Shaping a minibinder against a PD-(D/E)XK nuclease domain

The target is a PD-(D/E)XK nuclease domain-containing protein from Prevotellaceae, and the sequence here may be just one domain of it. Its binding site is a largely hydrophobic surface where a helix lies beside several strands, bordered by polar loops. Structures and effects on binding are all computed, with no experimental measurements behind them.

Target sequence: MALLYSTQKKENFVFEEHFRFILKNIFYLCGFKVSEEQQMSAGRIDLVVETSENIYILELKMSDNGGVVSASYQISSRHYADAYAASSKPVISLALEFDRQSRGLIDWKKL

Starting binder, 64 residues: MSEEEREKVEEAVEMFEQQEPVLEDLLVNGIANTEEEEERIKEVFREVKIAYREYIEELEEEEQ

Folding the sequences together gives this model.
Amino acid sequence: MALLYSTQKKENFVFEEHFRFILKNIFYLCGFKVSEEQQMSAGRIDLVVETSENIYILELKMSDNGGVVSASYQISSRHYADAYAASSKPVISLALEFDRQSRGLIDWKKL
Amino acid sequence: MSEEEREKVEEAVEMFEQQEPVLEDLLVNGIANTEEEEERIKEVFREVKIAYREYIEELEEEEQ
Repeated sequence: MALLYSTQKKENFVFEEHFRFILKNIFYLCGFKVSEEQQMSAGRIDLVVETSENIYILELKMSDNGGVVSASYQISSRHYADAYAASSKPVISLALEFDRQSRGLIDWKKL
Repeated sequence: MSEEEREKVEEAVEMFEQQEPVLEDLLVNGIANTEEEEERIKEVFREVKIAYREYIEELEEEEQ
């Protein structure tokens, strides 16, 4: 556990990066194969989690008053379909809705 | 670790504790496919919660 805190670093917390880091480490500790998509120019966070039976694509959706986040997730989801087309496991997308004002996950939905 | 950094860590711990039920629900009910995966998820959340509580207790002792 001390290692988990030290990897969160001493610098300023950025809420989105902090939450993504916690999720990634939780999935890793649970024994799932986890990876991140690095091409998020709009600040969206996409994680790929492989379980024994499925491949889950987690699409982070920041729910603020502007609604800009929802446009970004459409671009990300198309790339995942191509990347995992050869996999023998079903690909399932989950939308995770985070609220910046309450600073947390407020809903999730299987797509 | 500076005092500012300790305050940020404490805030992160409080956020995790507030979010743990929703996060556990996501992993258990949205992602886990087997009973073994479900049990592992619950074990991890228990371990993380204990570690956070121990860390907070250490910080409080240093402030005495």

The binder's first helix runs from target F15 past L105 and W108 to Y56, while its second covers target I26, L29 and C30. This design is the initial lead.

We begin with K to F at position 8, M to L at 15 and N to Q at 33, and the variant scores above the start. In the first helix, the lysine had no stable contact, whereas F8 lies against target E17, H18 and F21. L15 shifts from target F15 to H18, F19 and I22. In the loop, Q33 keeps the hydrogen bond to target Y56 but loses that to T51. Broader coverage of the target helix plausibly helps, and all three mutations carry forward.

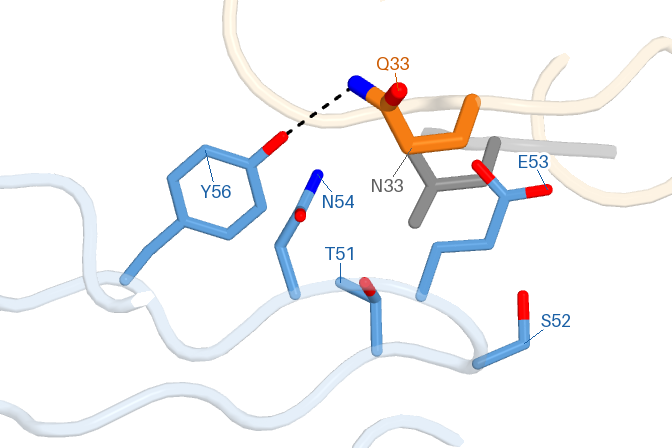
N to Q at position 33 near target T51, E53 and Y56, with the old side chain gray, the new one orange and target residues blue. In every panel, a dashed line is a polar contact in that particular model; only those that persist from model to model count as bonds in the text.

With E to R at position 4, E to D at 11 and L to R at 23, the binder is far less likely to bind, by the model. No reliable pose emerges. L23 had rested on target F19, and a charge in that greasy spot may be costly, though E11's contact with target H18 could also matter.

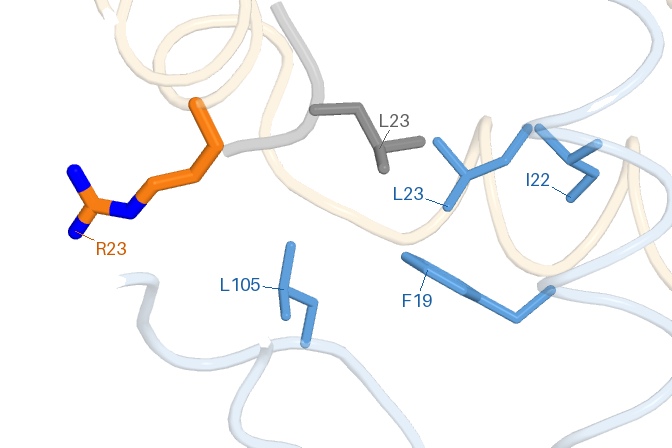
L to R at position 23, overlaid on the earlier pose beside target F19, I22 and L105.

Q to E at position 18 with N to E at 29 scores above the current lead. Q18 had no lasting partner, but E18 forms a salt bridge with target R103, while E29 only grazes target W108, which the asparagine lay against. The charge pair is the likelier benefit, and both mutations stay.

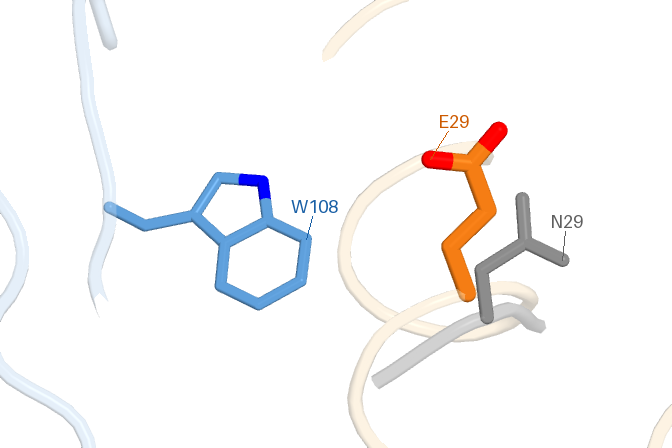
N to E at position 29 beside target W108.

E to V at position 4 and E to L at 18 together score far below the current lead. E4 only brushed target K9, and neither replacement finds a stable contact, so I suspect the lost bridge to target R103.

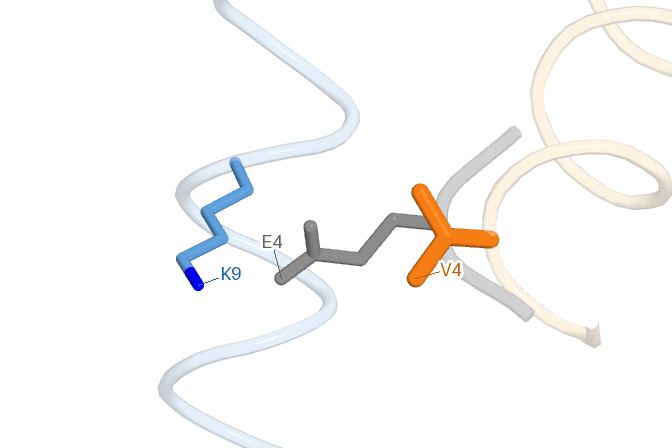
E to V at position 4 near target K9.

Combining E to I at position 18, Q to F at 19 and F to L at 45 makes binding much less likely, by the model. The salt bridge goes again. Binder F19 reaches target I22 and F98, but cannot make glutamine's hydrogen bond to the backbone of target L105. In the second helix, L45 still meets target I26. The added hydrophobic contact apparently fails to repay the polar losses.

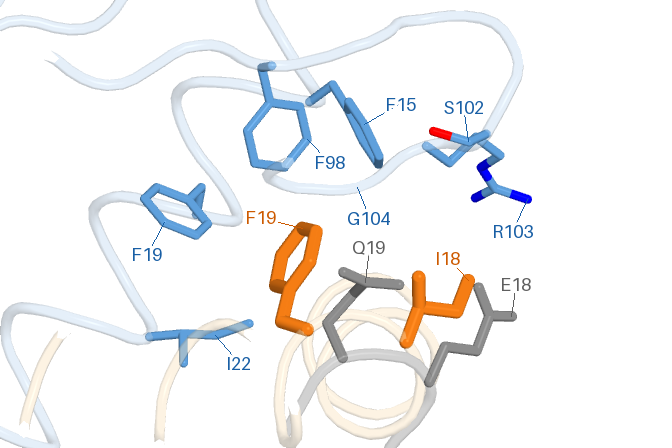
Q to F at position 19 and E to I at 18, with target F19, I22, F98 and R103.

F to I at position 16, on its own, scores well below the current lead. The ring spanned target I22 and I26, whereas isoleucine reaches only I22, and binder A12 and L15 lose contacts too. The branched side chain may seat the helix differently.

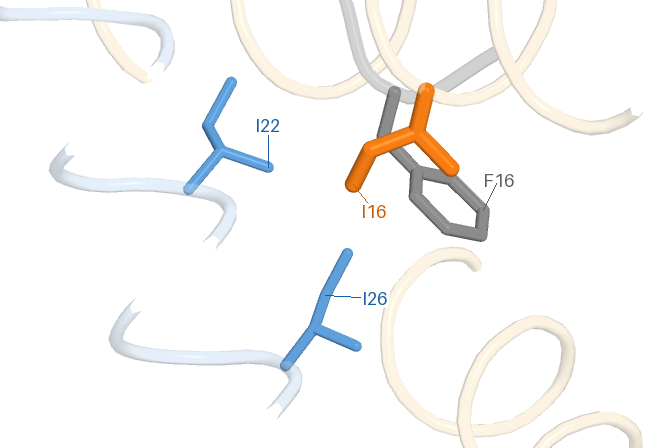
F to I at position 16 beside target I22 and I26.

After F to L at position 8, the design is much less likely to bind, by the model. Leucine retains target H18 but loses E17 and F21, and the binder's E18 bridge disappears. This suggests that the broad aromatic ring anchors this end of the helix.

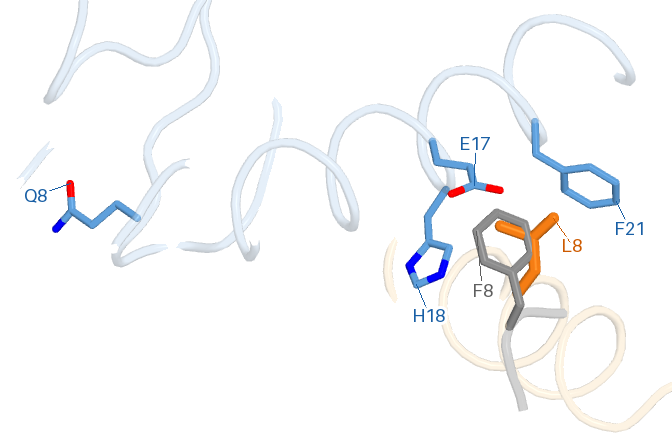
F to L at position 8 with target E17, H18 and F21.

V to Y at position 44 falls far below the current lead. Valine fitted against target I26, L29 and C30, and with tyrosine the model cannot place the binder with confidence. The ring probably has no room between the helices.

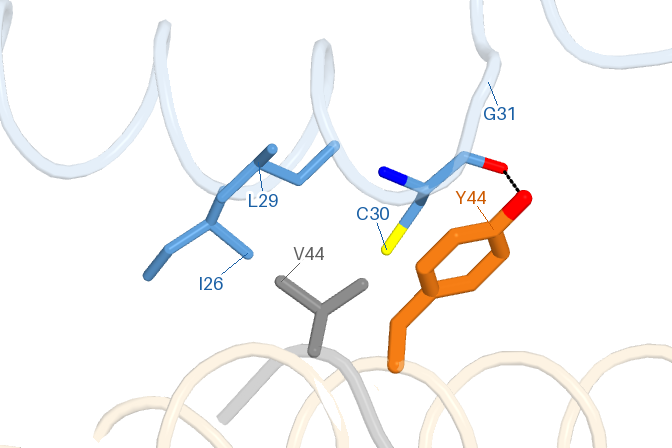
V to Y at position 44 with target I26, L29 and C30.

A variant carrying E to Y at position 18, L to F at 26 and R to F at 40 also scores far lower. Its pose is uncertain. It gives up the side chains that bridged to target R103 and hydrogen-bonded to the backbone of target L29, and enlarges the one on target L96, L105 and W108. The effects cannot be separated.

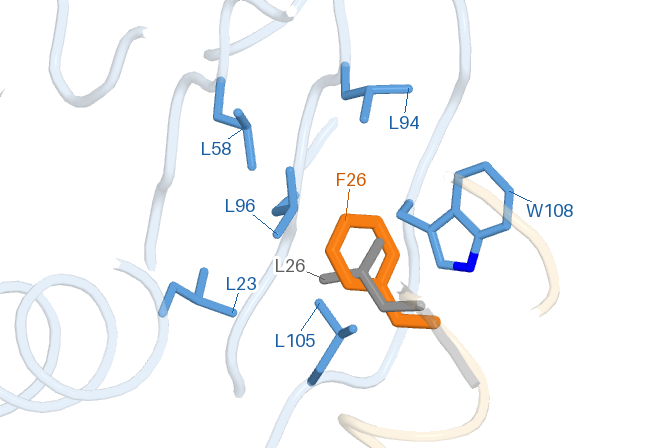
L to F at position 26 with target L96, L105 and W108.

E to M at position 14 leaves the score about level. The glutamate only skimmed target R103 and methionine finds no regular partner, so little is exchanged. The current lead stays.

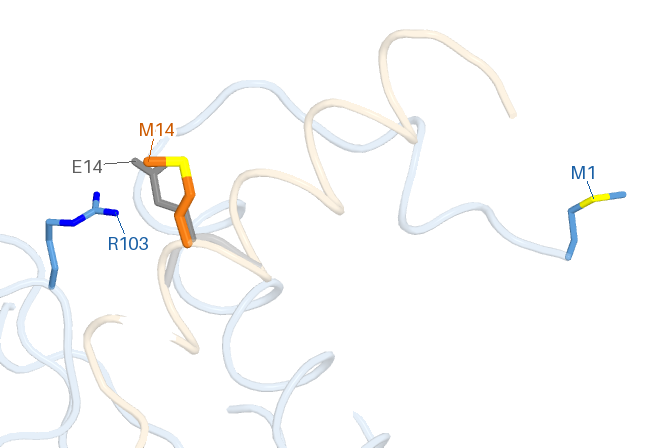
E to M at position 14 near target M1 and R103.

With I to L at position 41, binding becomes far less likely, by the model. Both isomers touch target C30, so the direct contact does not explain it. Contacts shift along the first helix, hinting that this residue's shape affects how the whole binder sits.

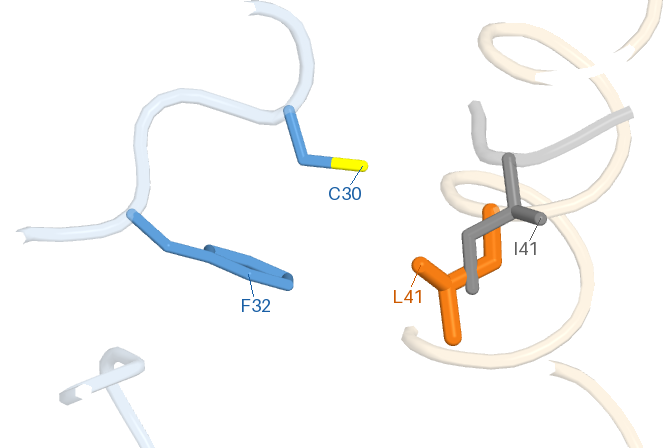
I to L at position 41 beside target C30 and F32.

F to A at position 16, L to F at 26 and E to R at 29 score about the same as the current lead. A16 keeps only target I22, F26 adds target L94, and R29 lies on target W108. Gains may offset losses, but evidently a ring can fit at 26 and is not indispensable at 16. None is kept.

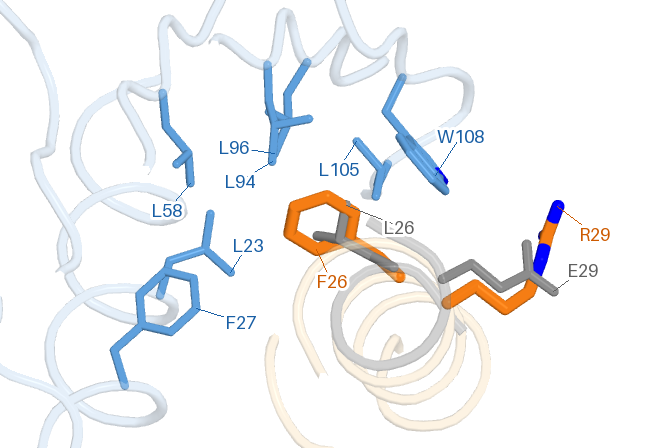
L to F at position 26 and E to R at 29, with target L94, L96, L105 and W108.

V to A at position 44 is more likely to bind, by the model. Alanine still meets target I26, L29 and C30, and binder L27 now reaches target L23 and I26, although binder E37 and R40 each lose a hydrogen bond. Given the tyrosine result, a small side chain probably lets the helices settle together. This becomes the current lead.

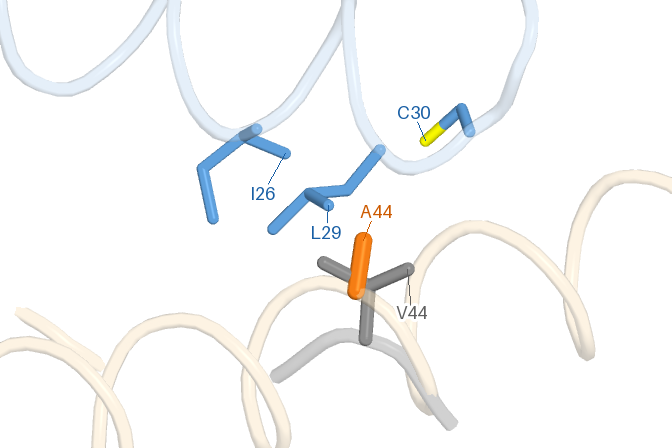
V to A at position 44 against target I26, L29 and C30.

In the second helix, E to D at position 37, V to A at 48 and Y to L at 52 score below the current lead. D37 loses an already marginal contact, A48 scarcely reaches the target I26 and L29 that valine covered, and L52 gives up target F21 and a hydrogen bond to N25. Shortening these side chains seems to loosen the helix's hold.

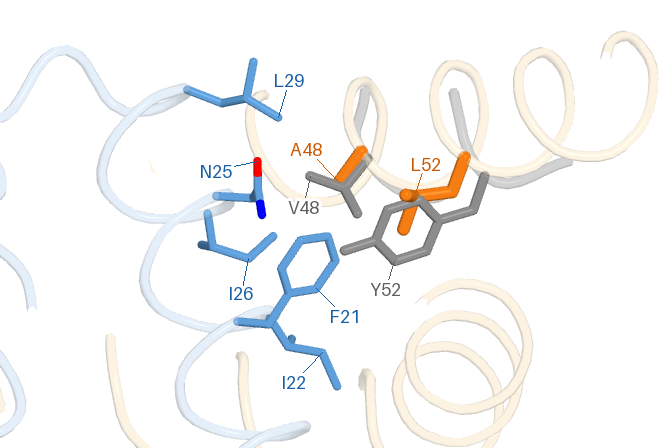
V to A at position 48 and Y to L at 52, with target F21, N25, I26 and L29.

Next come E to H at position 11, V to F at 22 and Y to I at 52, which score far below the current lead. H11 touches target K9, F13 and H18 but lacks the salt bridge that E11 makes to target R103 in this lead. F22 loses valine's contact with target L105, and I52 has no stable partner. Any of these losses could contribute.

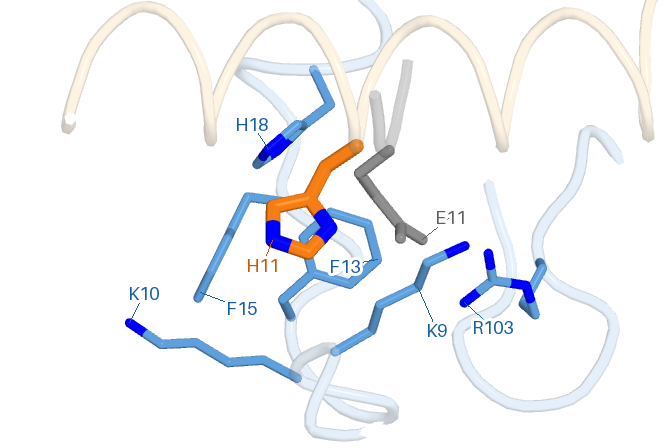
E to H at position 11 among target K9, F13, H18 and R103.

Y to L at position 52 alone makes the binder much less likely to bind, by the model. Leucine touches target F21 this time but cannot hydrogen-bond to N25, so tyrosine's reach and hydroxyl probably matter. The contacts leave unclear why the earlier triple containing this mutation suffered less.

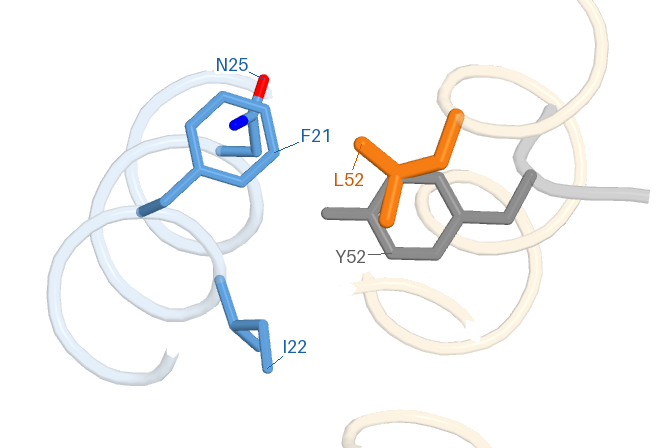
Y to L at position 52 beside target F21 and N25.

A to S at position 12, Q to N at 19 and L to M at 26 score above the current lead. Serine adds a hydrogen bond to target H18. The shorter N19 bonds to the target backbone at R103 instead of L105, and flexible M26 keeps leucine's partners, target L96, L105 and W108. Better polar pairing may be responsible, though no mutation is isolated. All three are kept.

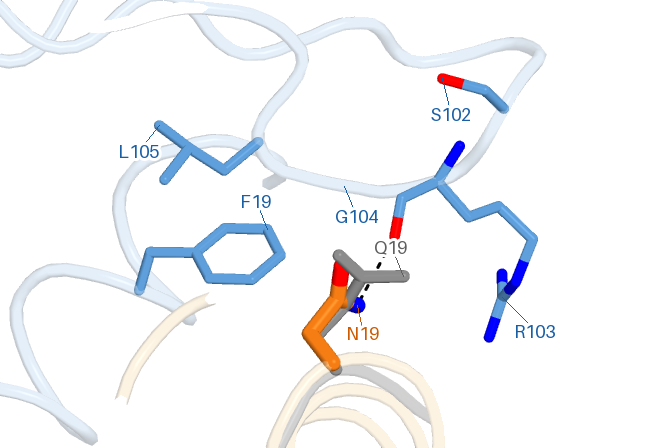
Q to N at position 19 with target F19, R103, G104 and L105.

That variant is the best overall, scoring far above the start with a confidently predicted interface.

Final binder: MSEEEREFVEESVELFEENEPVLEDMLVEGIAQTEEEEERIKEAFREVKIAYREYIEELEEEEQ

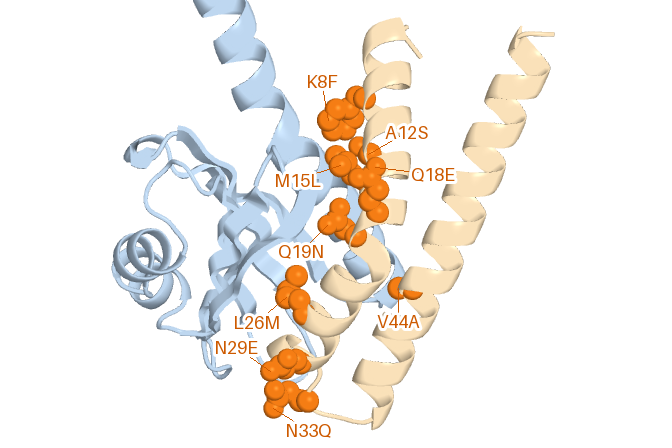
The final complex, with the target pale blue, the binder pale orange and side chains that differ from the start as orange spheres.

The predictions favor a hydrophobic core held by aromatic residues and well-placed polar groups. Binder F8 and Y52 both meet target F21, with F8 also covering H18 and Y52 bonding to N25. Binder L15, F16, V22, L23, M26, L27 and I31 line the surface from target F19 and I22 across to W108 and Y56. Position 44 does best small, flanked by I41, F45 and V48. Target R103 is matched by glutamates, with E18 the best supported and E11 and E14 also pairing in the final model. Small hydrogen-bonding side chains at 12 and 19 appear to suit target H18 and the exposed backbone at R103.

The mutations most clearly disfavored are leucine at 8, 41 or 52, isoleucine at 16 and tyrosine at 44. On the weaker evidence of combined mutations, the predictions also argue against a charge at 23 and against trading the polar side chains at 18 and 19 for hydrophobic ones.